Interviewer: What chemical problem does this site pose?

Designer: The target is the Activator of HSP90 ATPase from Psychromonas sp. Urea-02u-13, possibly a single domain of it. The site mixes oily side chains with polar groups, so a binder has to cover the former without burying the latter unpartnered. All the structures and binding outcomes here are computer predictions, not measurements.

Interviewer: The target sequence is: MVSEVSQRISANRQLTSKERFLQKLSIKQSIVINAPAHAIYQALTRSEQIPLYFPIKLVISKWRVGESVEYKGEINGLPFTDYGVIEKLVPNVCYQYRYWSDNHGTQQCAESYVTICYQLQVVNHQVTRLLMTQDNLVSEEMLTVMDEIVWPQLLTALKNHVQANYLKSQITVAL

The starting design, a 68-residue minibinder, is: RKYVREILPYLLFFVERNPDDGDEDIAFVEALLADADDDDDDDDDRELLEDILRTMREIQREQRRRRR

Predicted complex (target, then binder):
């Protein structure tokens, strides 16, 4: 009698806190961009390009793994900063960072950081698939808003910027 | 309601770049504002939402003028 109840309890405890966290708190999206991977990688990692497609006014970084990347913006004239640490910089392949924003209203600690990862998959020499993941979202409401409203529009803005910028560079060369 | 401040820069940015699709973003901010009006302890977020909504509507109106 007791062993059947113990077996059910044990089976229900196989999920770890990390597995439940990841299942509940991550976003994955992709977009096909009509540009080579190097054009996309530059848009993600050049400080002067990021404000052109992202709601940030200034990006400060030496662009080295383990060092800071700060994204500074404003909400109706009130400044905020996303304090990031670069985790991966693989040229034309991957950019990953984790960050905390003073705009989040949370305490700055390891548990409040959000991880963003961009991966580039070459489809051919003129077409690339970008995959974006965002981990450690604080709530299901935040997950829904970021997944359904924010990220689709951000990825479209990035795509439009990269494609327009790359097209201009090709026209200039041909002329 | 901690995520409210995080997403507002994005919504303002999207209306600036694509005013034809901005109606959904404006409706979302209107819904957030209605929830804030029910919570008397969150005046800072309500004022910010009102300011952002005003800005989003002004941007959309200005861009419609330019298309005439």
């Amino acid at each position: 009698m007791v062993s059947e109840v113990s077996q059910r309890i044990s089976a229900n405890r196989q999920l770890t806190s990390k597995e439940r966290f990841l299942q509940k708190l991550s976003i994955k999206q992709s977009i096909v961009i009509n540009a080579p991977a190097h054009a996309i990688y530059q848009a993600l990692t050049r400080s002067e390009q990021i404000p052109l497609y992202f709601p940030i006014k200034l990006v400060i970084s030496k662009w080295r793994v383990g060092e800071s990347v700060e994204y500074k913006g404003e909400i109706n004239g009130l400044p905020f900063t996303d304090y990031g640490v670069i985790e991966k910089l693989v040229p034309n392949v991957c950019y990953q960072y984790r960050y905390w924003s003073d705009n989040h209203g949370t305490q700055q600690c390891a548990e409040s950081y959000v991880t963003i990862c961009y991966q580039l998959q070459v489809v051919n020499h003129q077409v690339t698939r970008l995959l974006m993941t965002q981990d450690n979202l604080v709530s299901e409401e935040m997950l829904t808003v970021m997944d359904e409203i924010v990220w689709p529009q951000l990825l479209t803005a990035l795509k439009n910027h990269v494609q327009a910028n790359y097209l201009k560079s090709q026209i200039t060369v041909a002329l | 309601r901690k995520y409210v401040r995080e997403i507002l820069p994005y919504l303002l940015f999207f209306v600036e770049r694509n005013p034809d699709d901005g109606d959904e973003d404006i409706a979302f901010v209107e819904a957030l504002l209605a929830d804030a009006d029910d919570d008397d302890d969150d005046d800072d977020d309500r004022e910010l939402l009102e300011d952002i909504l005003r800005t989003m509507r002004e941007i959309q109106r200005e861009q419609r003028r330019r298309r005439r």

The first mutation is Tyr3 to Phe, in the binder's opening loop, which rests on the target's Glu141 and Met142. Is it a downgrade from the starting design?

Designer: No, it is predicted to be a lateral move. Phe keeps both contacts, so the hydroxyl seems dispensable.

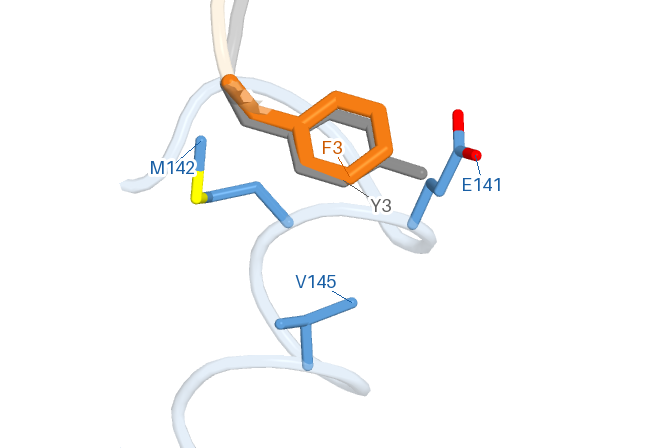
Tyr3 to Phe beside Glu141, Met142 and Val145, with the old side chain gray, the new one orange and target residues blue. Throughout, dashed lines are the polar contacts of just the one model drawn; the text follows the consensus of the predictions, so the two can differ.

Interviewer: Arg17, in the binder's first helix, hydrogen-bonds to the backbone of target Leu52. What's the verdict on Arg17 to Ala?

Designer: Indifferent, with no real change predicted. Ala makes no lasting contact, which suggests the bond is worth little, perhaps because water serves equally well.

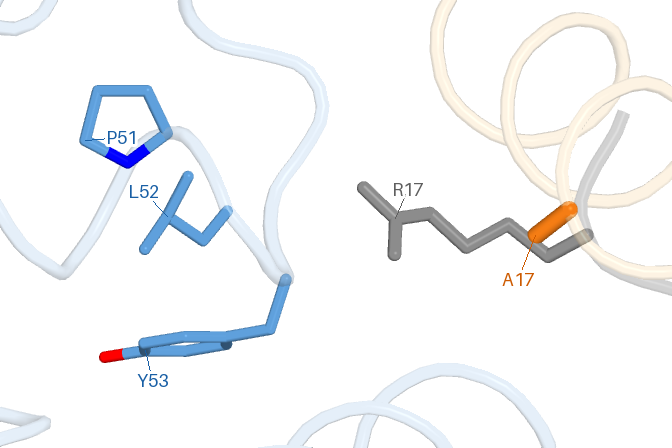
Arg17 to Ala, with target Pro51, Leu52 and Tyr53.

Interviewer: The binder's Ile52, in the third helix, lies against target Ile75. Does binding rise with Ile52 to Val?

Designer: Yes, predicted binding rises sharply, and this mutant becomes the current lead. Val only grazes target Ile75 and Asn76, but binder Asp51 gains a backbone hydrogen bond to Asn76. The smaller side chain may let the helix settle closer.

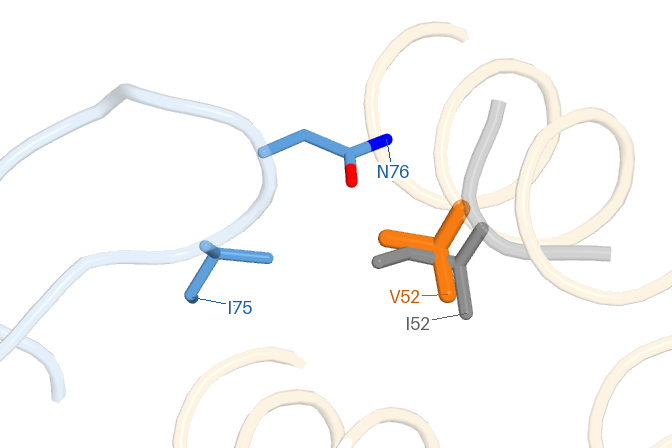
Ile52 to Val, with target Ile75 and Asn76.

Interviewer: Phe14, in the first helix, covers target Val150, Gln153 and Leu154. Should Phe14 to Val count as a downgrade from the current lead?

Designer: Yes, a large predicted downgrade. Val reaches only Gln153, and binder Tyr3 loses touch with target Val145. The short side chain probably leaves a hydrophobic patch uncovered.

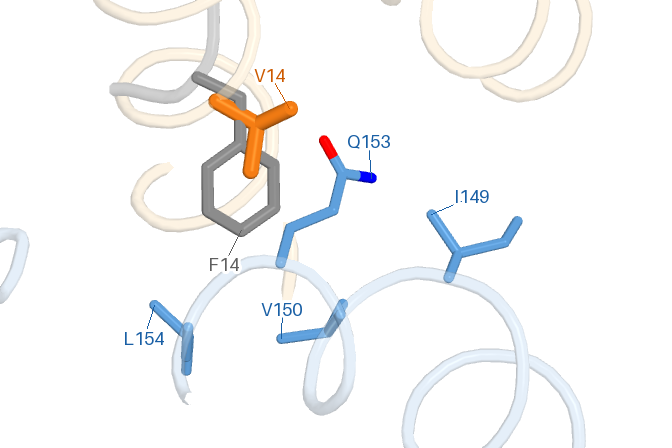
Phe14 to Val, with target Ile149, Val150, Gln153 and Leu154.

Interviewer: Leu12, on the same helix, just brushes target Asn76. How does Leu12 to Ser fare?

Designer: Unfavorably, with much weaker binding predicted. Ser has no steady target contact, but losing so faint a touch hardly explains the drop. Ser may support the binder's helix less well.

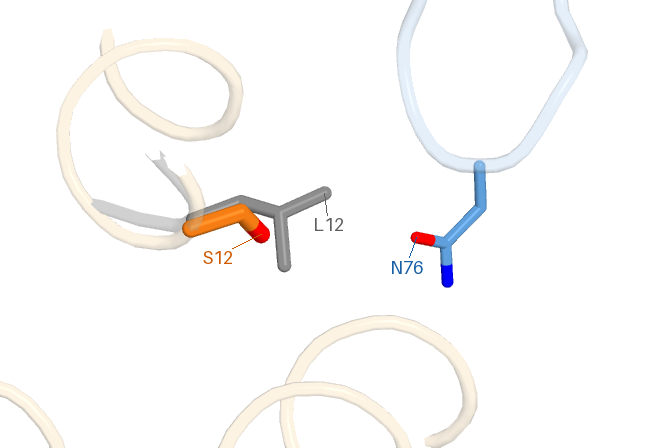
Leu12 to Ser, with target Asn76.

Interviewer: Glu6, early in that helix, hydrogen-bonds to target His104 and leans on it and Met142. Does Glu6 to Tyr raise binding?

Designer: No, the prediction stays flat. Tyr hydrogen-bonds to target Tyr99, Gln134 and the Asn103 backbone, and packs against Asn103, His104, Met142 and Met146. Binder Tyr3 trades Met142 for a hydrogen bond to Glu141. More contacts need not mean a better interface.

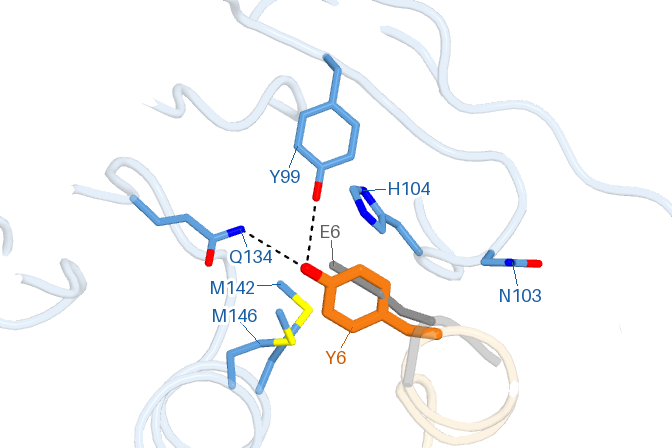
Glu6 to Tyr, with target Tyr99, Asn103, His104, Gln134, Met142 and Met146.

Interviewer: Back to the binder's Val52, lightly touching target Ile75 and Asn76. Is Val52 to Leu a step down?

Designer: Yes, the model predicts a step down. Leu makes no steady contact, and binder Asp51 and Thr55 lose their hydrogen bonds to Asn76. With both Ile and Leu trailing Val, extra bulk here seems to hinder those bonds.

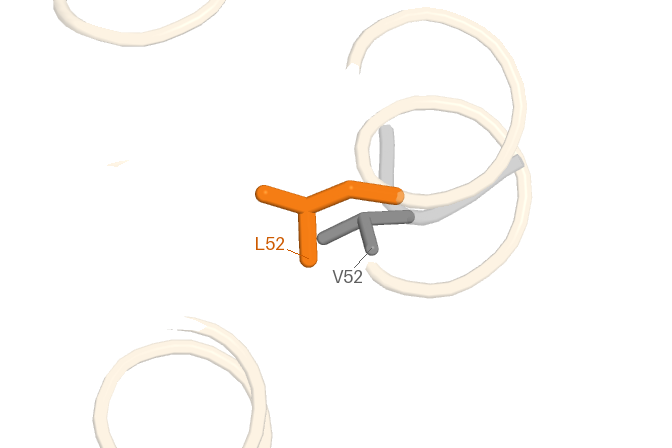
Val52 to Leu, with the old binder laid onto the new pose and no target residue near enough to draw.

Interviewer: Next come Tyr3 to Ser and Ile7 to Tyr together. Both old residues touch target Met142 and Val145, Ile7 from the first helix, and Tyr3 also reaches Glu141. Your verdict?

Designer: Unfavorable: weaker predicted binding. Ser swaps its packing for a hydrogen bond to the target's His104 backbone, while Tyr7 retains Met142 and Val145. Lost coverage or crowding could be responsible, and neither mutation can be singled out.

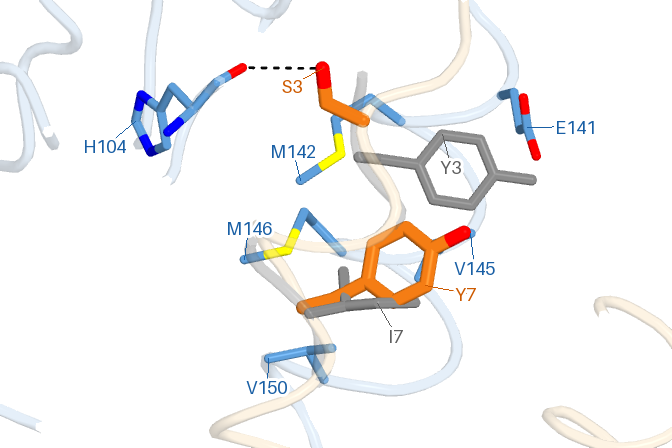
Ile7 to Tyr and Tyr3 to Ser, with target His104, Glu141, Met142, Val145, Met146 and Val150.

Interviewer: Now Tyr3 to Gly, at that same contact, with Asp25 to Leu in the second helix, where Asp hydrogen-bonds to target Gln153. Does binding go up?

Designer: No, it is expected to hold level. Gly skims target Asn103, His104 and Met142, and Leu skims Ile149 and Gln153. Binder Glu6 leaves Met142 and bonds to target Tyr99, while binder Asn18 bonds to Gln153. Either the ring at position 3 is expendable or these changes cancel.

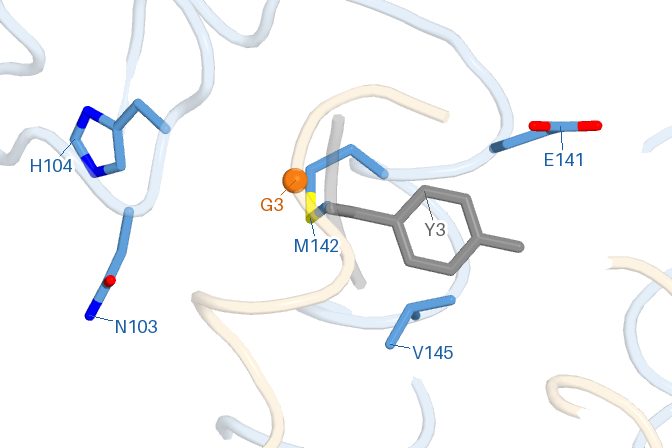
Tyr3 to Gly, with target Asn103, His104, Glu141, Met142 and Val145.

Interviewer: Take Phe14 to Leu with Phe28 to Met. Phe14 covers target Val150, Gln153 and Leu154, and Phe28, in the second helix, covers Val145 and Ile149. Is this mutant a downgrade?

Designer: Yes, as modelled. Leu misses Leu154 and Met misses Ile149, although binder Glu24 picks up the latter. Binder Tyr3 also loses Val145. Reduced coverage would fit the Val14 result, but the blame can't be divided between the two.

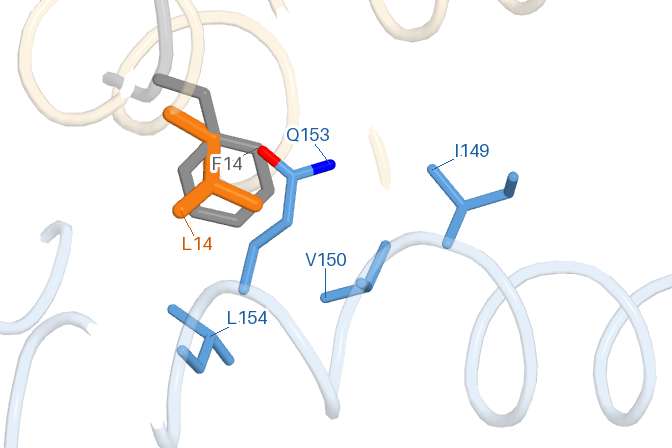
Phe14 to Leu, with target Ile149, Val150, Gln153 and Leu154.

Interviewer: What about Asp25 to Phe alone, replacing the hydrogen-bond partner of target Gln153?

Designer: Favorable: predicted binding is stronger, and this is now the current lead, with Val52 retained. The ring lies against target Ile149 and Gln153. Covering that surface apparently outweighs the hydrogen bond, and Phe sits more fully on it than Leu did.

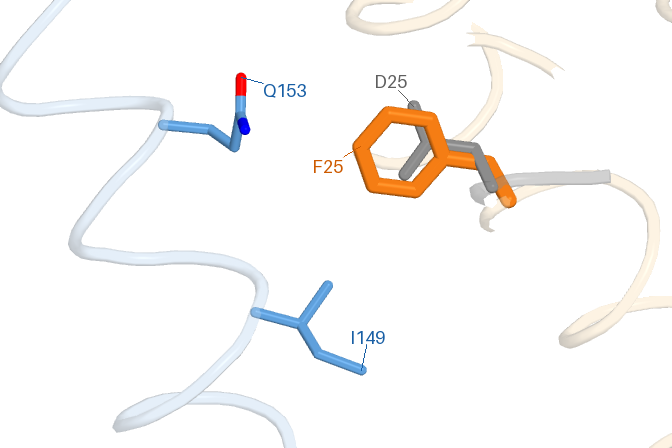
Asp25 to Phe, with target Ile149 and Gln153.

Interviewer: Leu12 still brushes target Asn76. Does Leu12 to Gln increase binding?

Designer: No, the prediction is about the same. Gln packs against target Ile75 and hydrogen-bonds to Asn76. Binder Glu6 gains a bond to target Tyr99, and Val52 packs against Ile75. Since Gln is tolerated and Ser is not, length or helix preference may matter more than polarity.

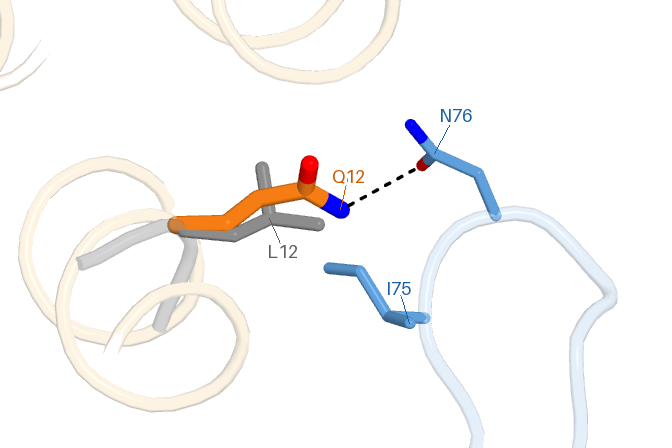
Leu12 to Gln, with target Ile75 and Asn76.

Interviewer: Phe13, in the first helix, sits on target Tyr53, Phe54 and Pro55. Does Phe13 to Ala set the design back?

Designer: Yes, the predicted setback is large. Ala keeps only Pro55, and binder Arg17 loses its backbone partner, though Glu6 bonds to target Tyr99. A methyl group presumably cannot replace a ring nestled among other rings.

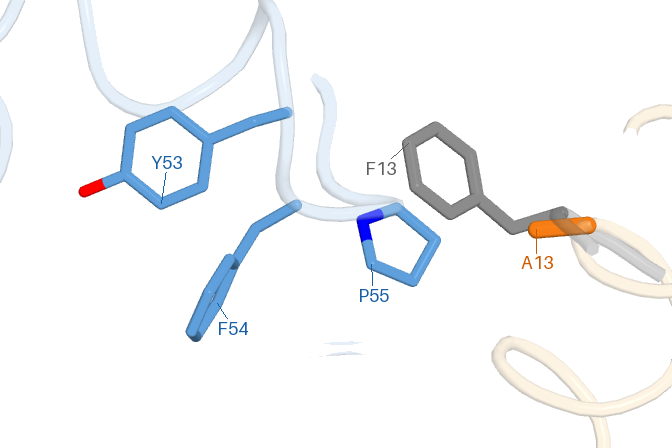
Phe13 to Ala, with target Tyr53, Phe54 and Pro55.

Interviewer: Leu8, also in that helix, packs against target Ile75. What's the call on Leu8 to Gly?

Designer: Unfavorable, with far weaker binding expected. Gly scarcely reaches Ile75, binder Ile7 loses target Met142, and Phe25 loses target Ile149. Those scattered losses suggest that Gly loosens the helix as well as removing a contact.

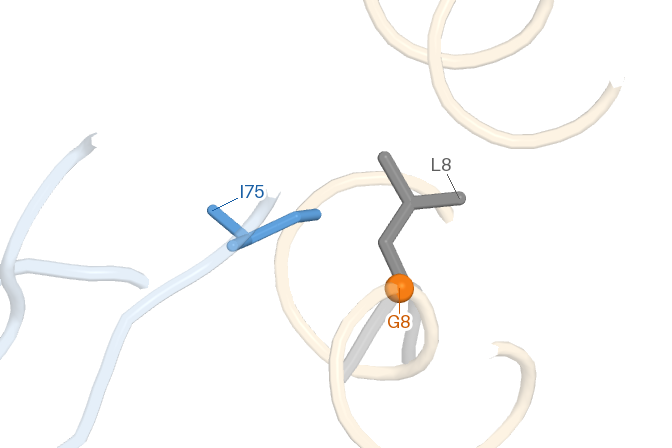
Leu8 to Gly, with target Ile75.

Interviewer: Now Pro9 to Gly with Leu48 to Phe. Pro9, in the first helix, touches target Ile75 and Phe80, and Leu48, in the third, touches Ile75. Does binding rise?

Designer: Yes, it rises in the prediction, and both mutations join the current lead. Gly hardly touches Ile75, while Phe spans Ile75 and Leu78. Binder Lys2 meets target Thr106, and Tyr3 packs against target His104 and pairs backbones with it. Binder Arg5 and Arg17 lose their hydrogen bonds, and Glu6 leaves Met142. The larger ring may help, or removing proline may relax the helix; the pair doesn't tell us which.

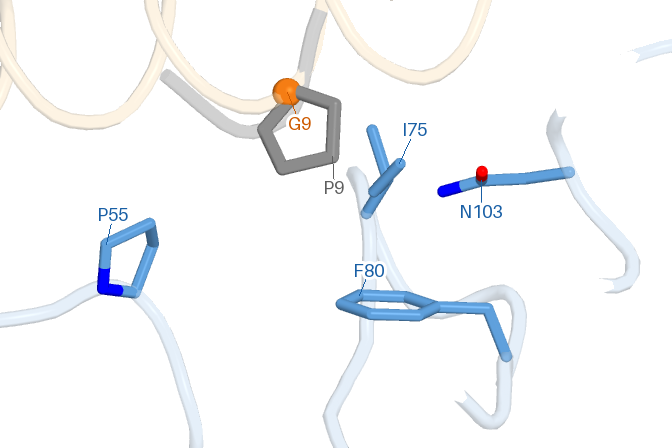
Pro9 to Gly, with target Pro55, Ile75, Phe80 and Asn103.

Interviewer: Consider Arg1 to Lys with Tyr3 to Phe in the opening loop. Arg1 grazes target His104, while Tyr3 pairs with its backbone and packs against it, Val138, Ser139 and Met142. A downgrade?

Designer: No, essentially a sideways move in the model. Lys forms a salt bridge with target Glu141, and Phe keeps the backbone bond while exchanging Ser139 for Val114. A salt bridge at a chain end may be too mobile to add much.

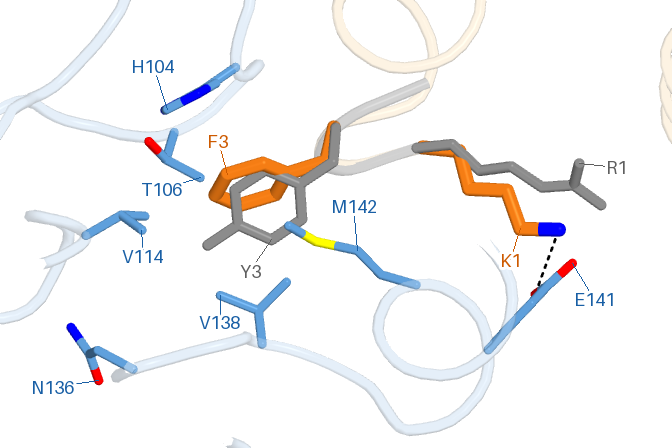
Tyr3 to Phe and Arg1 to Lys, with target His104, Thr106, Val114, Asn136, Val138, Glu141 and Met142.

Interviewer: Arg17 now only skims target Leu52, Tyr53 and Ala157. Your verdict on Arg17 to Glu?

Designer: Indifferent, with predicted binding much as before. Glu makes no lasting contact, and binder Phe13 slips off Tyr53. As both Ala and a reversed charge are tolerated, this position seems peripheral.

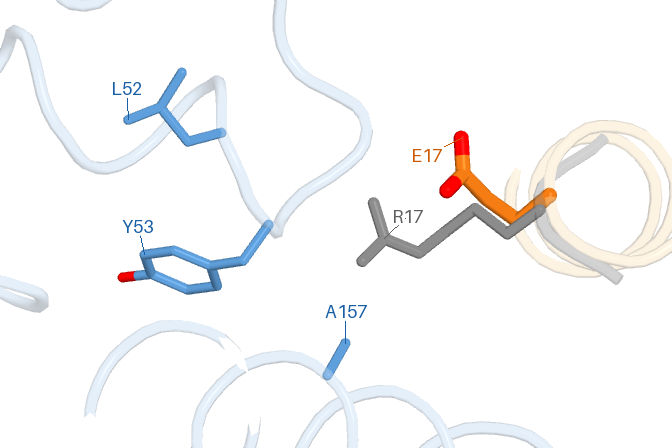
Arg17 to Glu, with target Leu52, Tyr53 and Ala157.

Interviewer: Tyr10, in the first helix, contacts target Phe54, Pro55, Met146, Val150 and Leu154. Does Tyr10 to Phe lift binding?

Designer: No, computed binding stays flat. Phe keeps the same neighbors, so the ring probably does the work.

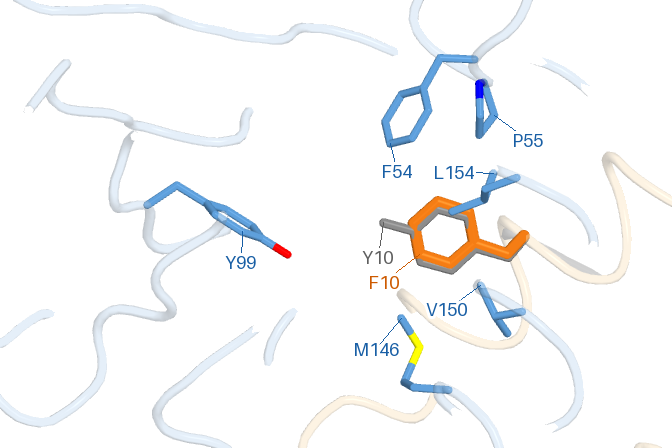
Tyr10 to Phe, with target Phe54, Pro55, Tyr99, Met146, Val150 and Leu154.

Interviewer: Which design comes out best overall?

Designer: The one carrying Ile52 to Val, Asp25 to Phe, Pro9 to Gly and Leu48 to Phe. It is predicted to bind far better than the start, with a confidently modelled interface.

Its sequence is: RKYVREILGYLLFFVERNPDDGDEFIAFVEALLADADDDDDDDDDREFLEDVLRTMREIQREQRRRRR

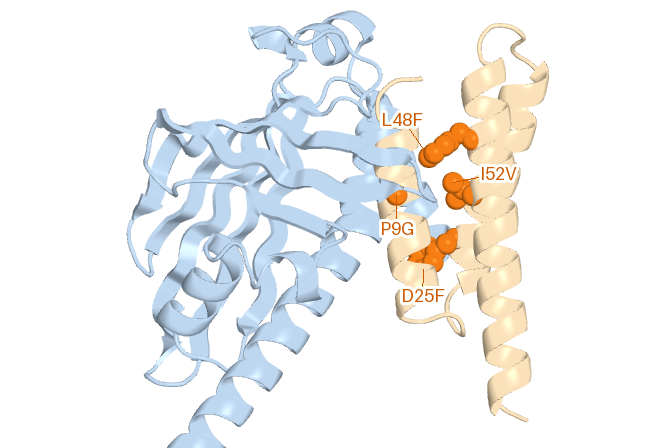
The final complex, with the target pale blue, the binder pale orange and side chains that differ from the start as orange spheres.

Interviewer: So what does this target want from a binder?

Designer: The predictions favor a broad aromatic face. Binder Phe13 belongs against target Tyr53, Phe54 and Pro55, Phe14 against Val150, Gln153 and Leu154, and Phe25 against Ile149 and Gln153, with either Tyr or Phe at position 10. Near target Ile75 and Asn76, they favor Leu8, a longer side chain such as Leu or Gln at 12, and a compact Val52 that lets binder Asp51 and Thr55 hydrogen-bond to Asn76. Gly9 and Phe48 are supported only as a pair.

Binder positions 3, 6 and 17 look more forgiving, and extra polar contacts alone bring no dependable predicted gain. Avoid shrinking the rings at 13 and 14, cutting position 8 to Gly or 12 to Ser, and putting anything bulkier than Val at 52.